# Fitting an antibody to a charged surface on a peroxiredoxin

This site mixes acidic side chains with a small hydrophobic patch, so a binder must accommodate charges that are costly to strip of water while also covering nonpolar surface. The target is a thioredoxin-dependent peroxiredoxin from Actinomycetes, and the binder is an antibody Fv. All structures and binding outcomes here come from computation, not measurement.

Target sequence: MDGQRLEVGDKAPDFCLPDADGNEVCLKDLGRVLIYVYPAAMTPGCTTETCDFNAASEDFDTAGMKIVGLSPDSPEKLAKFRDKYDISFPLLSDPSKETLTAYGAFGEKKNYGKVVQGVIRSTFVVEADGTLSFARYNVRAKGHVNMVAGLLDVDLTEQPGA

Starting antibody: VH: EVQLVESGGGLVQPGGSLRLSCAASGLTISNRSMRWVRQAPGKGLEWVSLITRKGRTHYADSVKGRFIISRHNSKNILYLQMNSLRAEDTAVYFCARQGFYDELDVWGQGTAVTVSA VL: DIQLTQSPSFLSASVGDRVTITCRASQGTIKYLAWYQQKPGRAPKLLIYAASRLKSGVPSRFSGSGSGTVFTLTISSLQPEDFATYYCQQLDNVPLTFGQGTKLEIK

Structure prediction before any mutation:
Amino acid sequence: MDGQRLEVGDKAPDFCLPDADGNEVCLKDLGRVLIYVYPAAMTPGCTTETCDFNAASEDFDTAGMKIVGLSPDSPEKLAKFRDKYDISFPLLSDPSKETLTAYGAFGEKKNYGKVVQGVIRSTFVVEADGTLSFARYNVRAKGHVNMVAGLLDVDLTEQPGA
Amino acid sequence: EVQLVESGGGLVQPGGSLRLSCAASGLTISNRSMRWVRQAPGKGLEWVSLITRKGRTHYADSVKGRFIISRHNSKNILYLQMNSLRAEDTAVYFCARQGFYDELDVWGQGTAVTVSA
Amino acid sequence: DIQLTQSPSFLSASVGDRVTITCRASQGTIKYLAWYQQKPGRAPKLLIYAASRLKSGVPSRFSGSGSGTVFTLTISSLQPEDFATYYCQQLDNVPLTFGQGTKLEIK
């Protein structure tokens, strides 16, 4: 089941999804938010992307932007992922893929030249009024956070004592 | 399971100093924004101080210049150094973890501080 | 600074009653408001985050509502274990002020 891809200026699809602890997280409560979509928790690419966003999350927050992750993993698997890598922002669970499909982040993709159904690694920014201001599909995990920060004019800083 | 345990409270004379500790298990303090909140006897809750993941600090006006929030990363302990203590600093002191919506989602049991001549 | 005033400061009610507690901000438009329950001799416990979201594990008889400057905590059918002091907290501006508290007593 393919969702139509979103464009900048679209009204972002609404959602309320559980985080790793089962707490409800709704789009309307997030203000300006970066949503990154990844295929599967605990895989190398998704771990790299999630850890990179985690290291940058205070810088994004200082720039007025919260971060959430979105995947089809169960809340239980996301709790293990969060705990293993000490992730400080919500990892949202969409096992039905309804929200993923509405964002155009689930559907046909190429994997080693073959067409498969799957989660499309994507990054979105939704403004406080619900309007999409940034959308990138088929992103690479490595180096992605630095590229996105540059495009969004977010100043990344190192943690003291790192 | 996530736990916060405060210690270091006690009786101290005005003008004295005391250092509170908050030991964490099930979370890494340096990867969390942390708070101190106090409650005077028979009174409500009062925010005292915070430290962010990047080490930025903020203080209530009533304690600014006298209290210092800090942490020891390898010991996983949050501290509150309280100097020039006054009678109005008498309270139970709680440490707490900031959740995603800035709410205090994990609290310690508190440690009592009495400032008395 | 944003002051939060809770109404009422004291409330006495019977088991089964619907109870409403109001939190009013002195200024601003509050987006992030939390509600806590505190029993005597214990630490506060989070009930509601983001004004209206129920913390996982909190009974569904608790609910939060409101926006801007006026917020409400409702207990739809009061239980004996609900007698406690309830606090609101605004989380938009430092200092992160609390309401003065509402003590709920069971008749």

Numbering runs sequentially along each chain, without an antibody numbering scheme. At the start, heavy-chain CDR-H2 faces the target's helical Glu58 and Asp59, and CDR-H1 meets its loop residue Asp86. CDR-H3 lies against the patch around the target's Leu30, Val68 and Phe89, while light-chain CDR-L2 reaches its Glu24 and Asp29. Each trial edits the incumbent, the best design so far, and is compared with it.

## Trial 1: Heavy-chain R32K/S33Y

The CDR-H1 edits R32K/S33Y give a large predicted gain and become the incumbent. Heavy-chain Arg32 forms a salt bridge with the target's Asp86 and rests against Ser88, whereas lysine only grazes Asp86. Next door, Ser33 has no lasting contact, but tyrosine lies along the target's Glu58 and hydrogen-bonds to Asp61.

Elsewhere, heavy-chain Arg56 gains bonds to the target's Asp59 and Thr157, and light-chain Tyr32 to the backbone of its Leu30. The longer reach of Tyr33 is a plausible cause, though the paired edits cannot be credited separately.

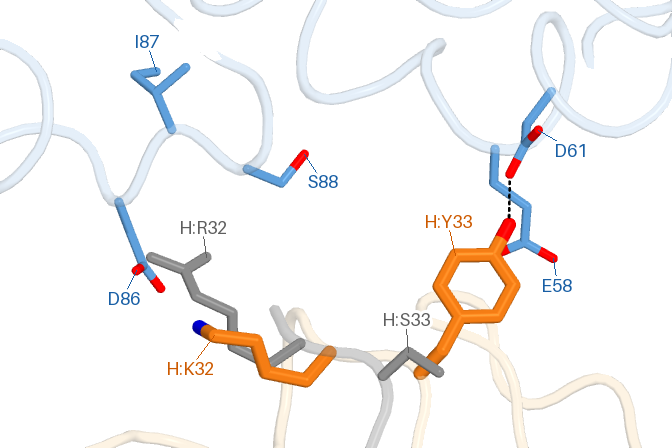
Heavy-chain R32K/S33Y near the target's Glu58, Asp61, Asp86 and Ser88, with old side chains gray, new ones orange and target residues blue. Dashes in these pictures mark polar contacts in a single prediction; only those that persist from model to model count as bonds in the text.

## Trial 2: Heavy-chain Y33F and light-chain S52A

With Y33F/S52A, predicted affinity decreases sharply. Heavy-chain Phe33 still covers the target's Glu58 but has no hydroxyl to offer Asp61. In CDR-L2, alanine gives up the faint contact of Ser52 with the target's Asp29. The missing hydrogen bond seems the likelier cost, although neither edit is isolated.

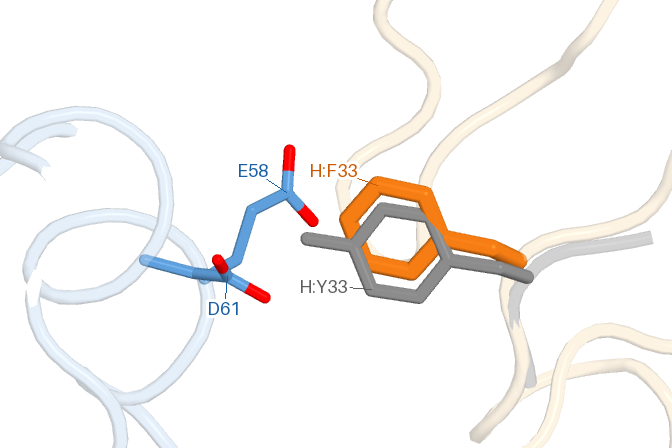
Heavy-chain Y33F beside the target's Glu58 and Asp61.

## Trial 3: Heavy-chain Y101L

Y101L, in CDR-H3, scores far below the incumbent. The tyrosine rests against the target's Asp29 and Leu30, while leucine contacts its Lys66 instead. Neighbouring heavy-chain Phe100 also loses Leu30. Hydrophobicity alone is apparently not enough, and the broad ring may help seat the whole loop tip.

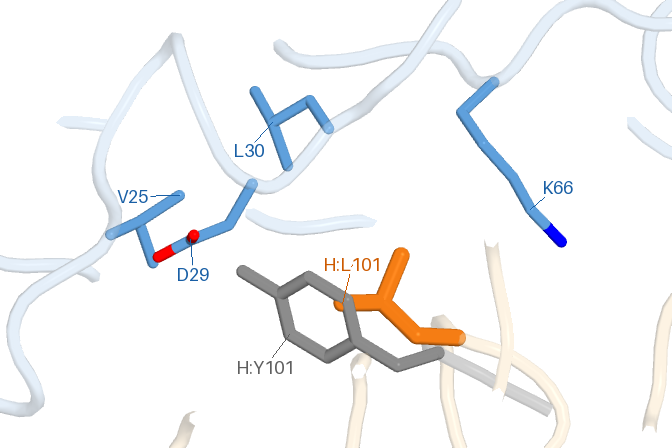
Heavy-chain Y101L with the target's Val25, Asp29, Leu30 and Lys66.

## Trial 4: Heavy-chain F100L

F100L is predicted to impair binding severely. In CDR-H3, Phe100 nestles among the target's Leu30, Lys66, Val68, Phe89 and Pro90, and its backbone hydrogen-bonds to Lys66. The leucine variant cannot be placed reliably, so its contacts are unknown. A smaller, branched side chain probably cannot fill the space as a flat ring does.

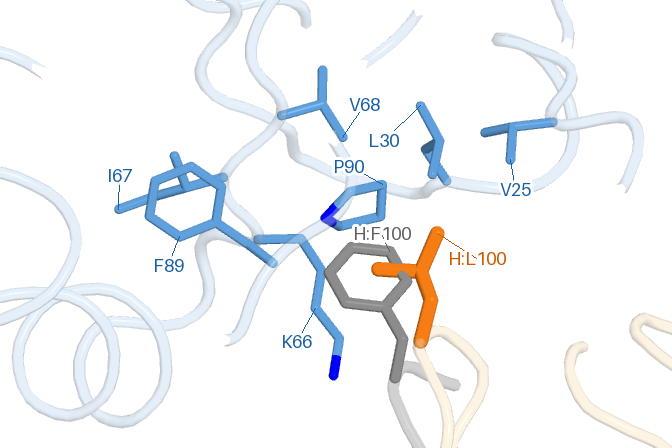
Heavy-chain F100L among the target's Leu30, Lys66, Val68, Phe89 and Pro90.

## Trial 5: Heavy-chain F100K/Y101Q

A large predicted loss follows F100K/Y101Q, and the binding geometry becomes uncertain. Both CDR-H3 rings give way to flexible, polar side chains. That would plausibly leave the target's Leu30, Val68 and Phe89 poorly covered, but the blame cannot be divided between the edits.

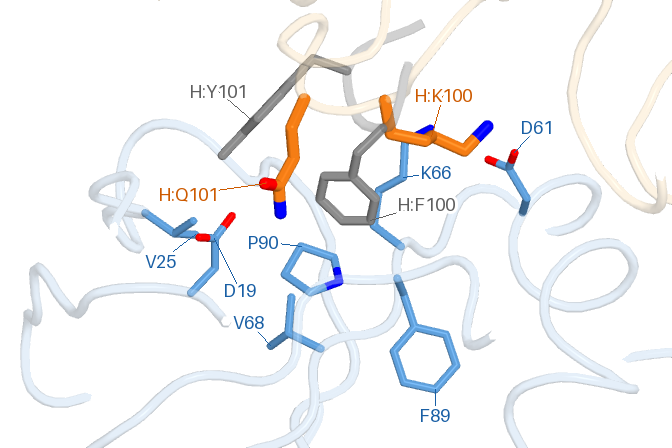
Heavy-chain F100K/Y101Q, laid onto the earlier design's pose, near the target's Lys66, Val68, Phe89 and Pro90.

## Trial 6: Heavy-chain Y33F/Y101V

Y33F/Y101V falls far below the incumbent. The edits remove the hydroxyl that bonds to the target's Asp61 and the ring that covers its Asp29 and Leu30. No dependable arrangement of the complex emerges, perhaps because separate parts of the interface loosen together.

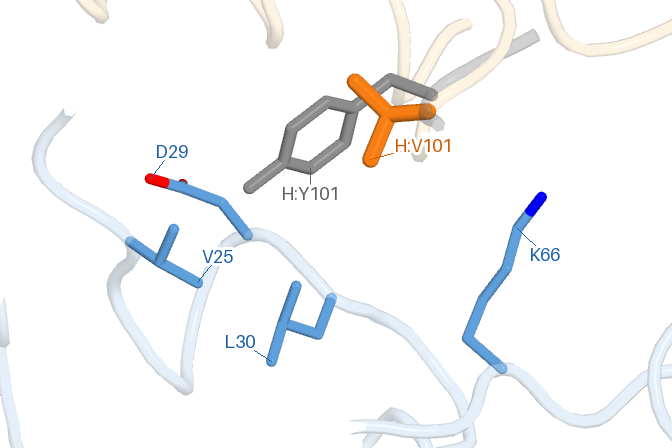
Heavy-chain Y101V near the target's Val25, Asp29, Leu30 and Lys66.

## Trial 7: Heavy-chain Y33I and light-chain R53Y

Predicted affinity drops steeply with Y33I/R53Y. Light-chain Arg53, in CDR-L2, forms salt bridges with the target's Glu24 and Asp29 and lies against Cys26, despite the like charge of nearby Lys28. Tyrosine cannot replace that ion pairing, and isoleucine at heavy-chain position 33 cannot hydrogen-bond to the target's Asp61. Either could account for the result, and the model is too uncertain to show new contacts.

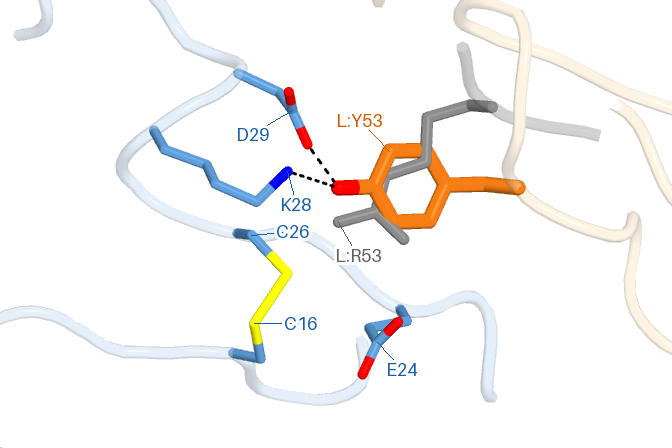
Light-chain R53Y with the target's Glu24, Cys26, Lys28 and Asp29.

## Trial 8: Heavy-chain N31K

N31K, in CDR-H1, scores about level with the incumbent and is not kept. Asparagine hydrogen-bonds to the backbone of the target's Asp86, while lysine forms a salt bridge with its side chain, and both lean against it. Heavy-chain Lys54 also picks up a hydrogen bond to the backbone of the target's Ala55. This looks like an even exchange of polar contacts.

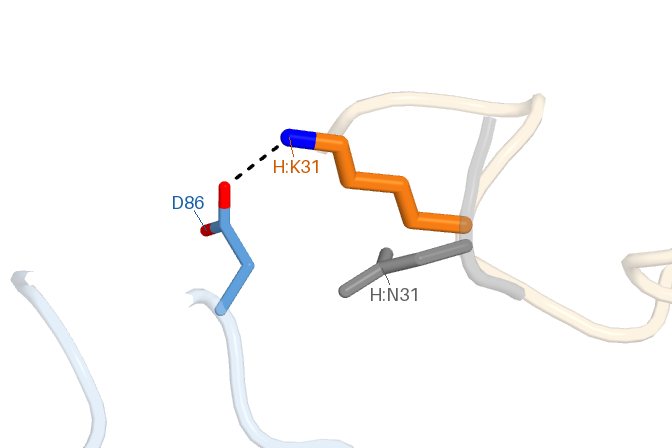
Heavy-chain N31K beside the target's Asp86.

## Trial 9: Heavy-chain Y33R and light-chain R53L

Y33R/R53L brings a large predicted loss, with no trustworthy placement of the antibody. Arginine at heavy-chain position 33 could in principle pair with the target's Glu58 or Asp61, but it lacks tyrosine's rigid ring. Leucine at light-chain position 53 offers no charge to the target's Glu24 and Asp29. Any benefit of the new arginine is hidden by the combined result.

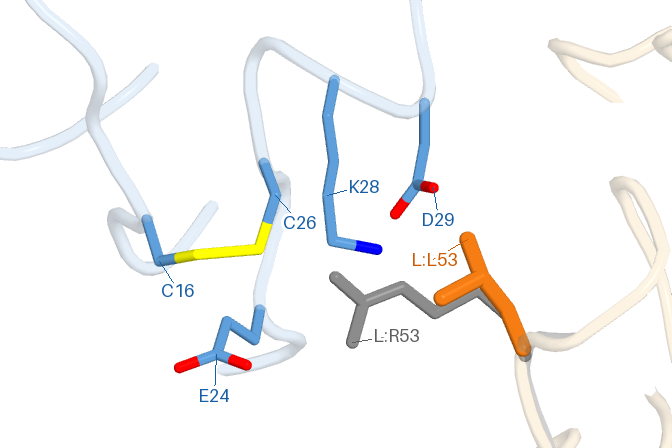
Light-chain R53L, laid onto the earlier design's pose, near the target's Glu24, Cys26, Lys28 and Asp29.

## Trial 10: Heavy-chain F100K

F100K alone scores far below the incumbent, and again the complex is poorly defined. Lysine would bring a charge into the nonpolar surroundings of the target's Val68, Phe89 and Pro90, close to its Lys66. Since uncharged leucine also fares badly, the loss of the ring's size and shape is the likely common cause.

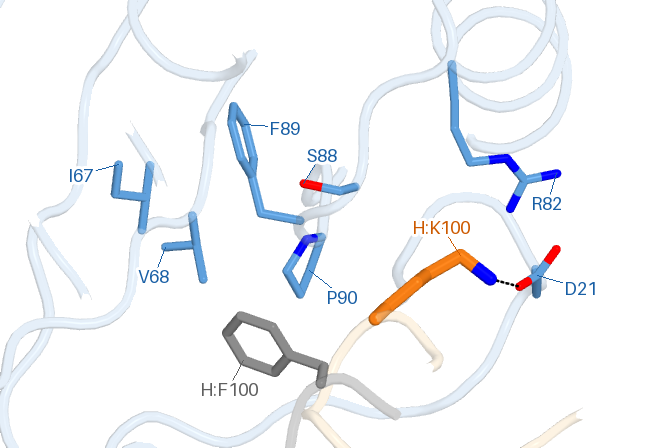
Heavy-chain F100K near the target's Ile67, Val68, Phe89 and Pro90.

## Trial 11: Heavy-chain Y101V

On its own, Y101V is predicted to impair binding greatly. Valine only brushes the target's Asp29 and no longer reaches Leu30. Heavy-chain Phe100 gains contact with the target's Ile67, while heavy-chain Arg56 loses its hydrogen bond to Thr157. As with leucine, a smaller aliphatic group seems unable to span the surface that tyrosine covers.

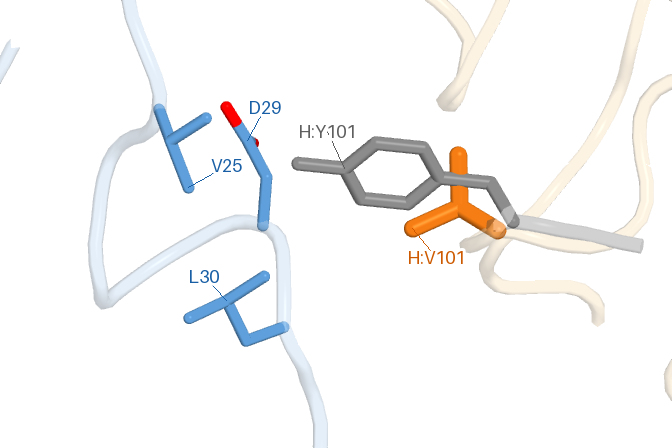
Heavy-chain Y101V with the target's Val25, Asp29 and Leu30.

## Trial 12: Light-chain V94E

Predicted affinity increases with V94E, which joins the incumbent. Neither valine nor glutamate at this CDR-L3 position makes steady contact with the target. Light-chain Tyr32 now settles against the target's Leu30, so the effect may be indirect, but the contacts do not establish a mechanism.

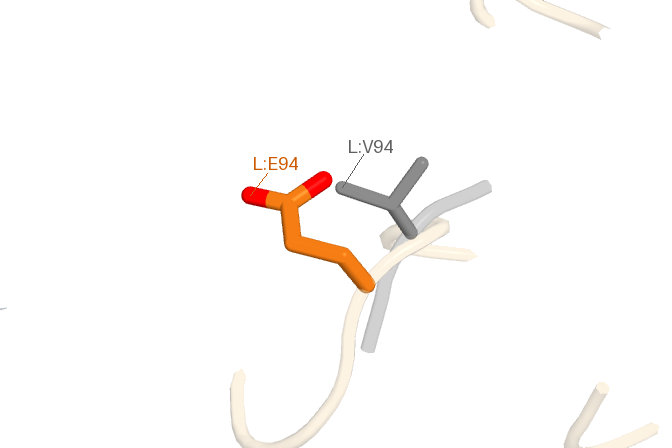
Light-chain V94E, with no target residue close enough to be drawn.

## Trial 13: Light-chain K31R

K31R, in CDR-L1, scores above the incumbent and is carried forward. Lysine lies against the target's Gly31, whereas arginine only skims its Gly64, also in a loop. The charge is unchanged and no new salt bridge appears, so the contacts leave this predicted gain unexplained.

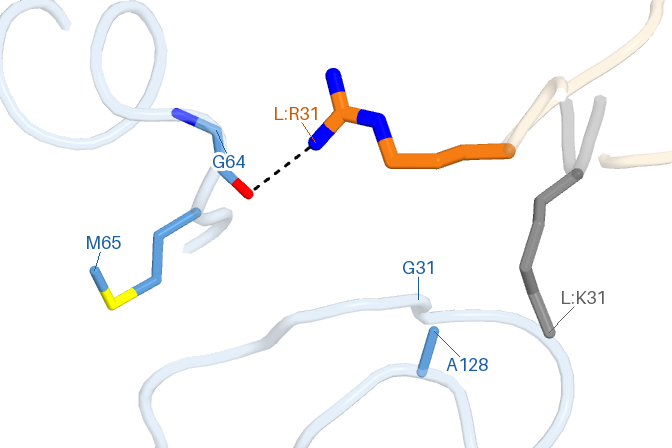
Light-chain K31R near the target's Gly31, Gly64 and Met65.

## Trial 14: Light-chain Y32R

Y32R leaves predicted affinity essentially unchanged, and the incumbent stands. This CDR-L1 tyrosine touches the target's Leu30 and Lys66 and hydrogen-bonds to the Leu30 backbone. Arginine gives up those contacts and puts its positive charge near Lys66.

Light-chain Ala50 gains contact with the target's Asp29, but heavy-chain Lys32 loses a salt bridge it has by now formed with Asp86, and heavy-chain Phe100 loses Ile67. The contacts do not explain why so much is tolerated.

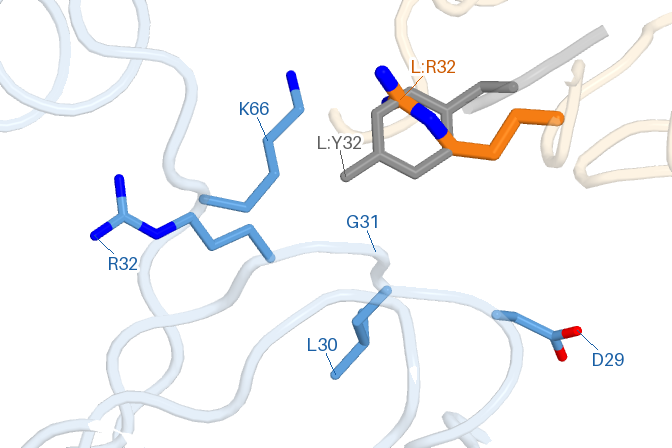
Light-chain Y32R with the target's Asp29, Leu30 and Lys66.

## The resulting design

The best design combines heavy-chain R32K/S33Y with light-chain K31R/V94E. It scores far above the start, and its interface is modelled with confidence.

Final antibody: VH: EVQLVESGGGLVQPGGSLRLSCAASGLTISNKYMRWVRQAPGKGLEWVSLITRKGRTHYADSVKGRFIISRHNSKNILYLQMNSLRAEDTAVYFCARQGFYDELDVWGQGTAVTVSA VL: DIQLTQSPSFLSASVGDRVTITCRASQGTIRYLAWYQQKPGRAPKLLIYAASRLKSGVPSRFSGSGSGTVFTLTISSLQPEDFATYYCQQLDNEPLTFGQGTKLEIK

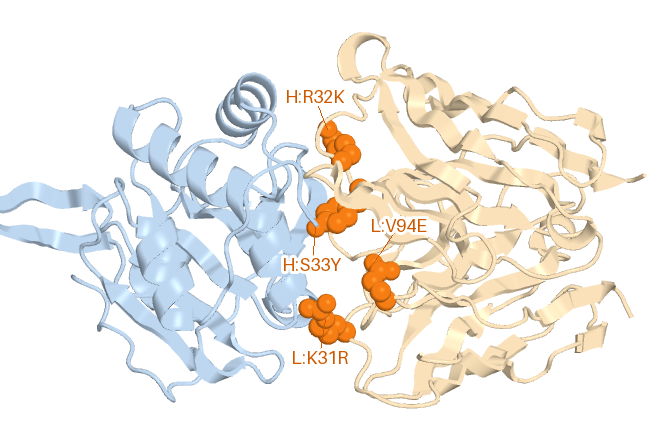
The whole final complex, with the target pale blue, the antibody pale orange and side chains that differ from the start as orange spheres.

## What this target wants from a binder

Most clearly, the predictions favor aromatic rings at the tip of CDR-H3. Heavy-chain Phe100 fills the patch around the target's Leu30, Val68, Phe89 and Pro90, and heavy-chain Tyr101 covers its Asp29 and Leu30. Smaller aliphatic residues at either position, or lysine at 100, bring large predicted losses and are best avoided.

Around that core, the predictions favor hydrogen-bond donors and positive charges facing the target's acids. Heavy-chain Tyr33 serves Glu58 and Asp61, and light-chain Arg53 pairs with Glu24 and Asp29. Both look worth keeping, though neither is ever edited alone. Heavy-chain Lys32 pairs with the target's Asp86, and heavy-chain Asp102 with its Lys66. Heavy-chain Thr52, Arg53, Lys54 and Arg56 grip the helix around the target's Glu58, but no edit tests them.

Extra positive charge is not a general remedy, since heavy-chain N31K and light-chain Y32R make little predicted difference. At the periphery, the predictions favor light-chain Arg31 and Glu94, for reasons the contacts do not reveal.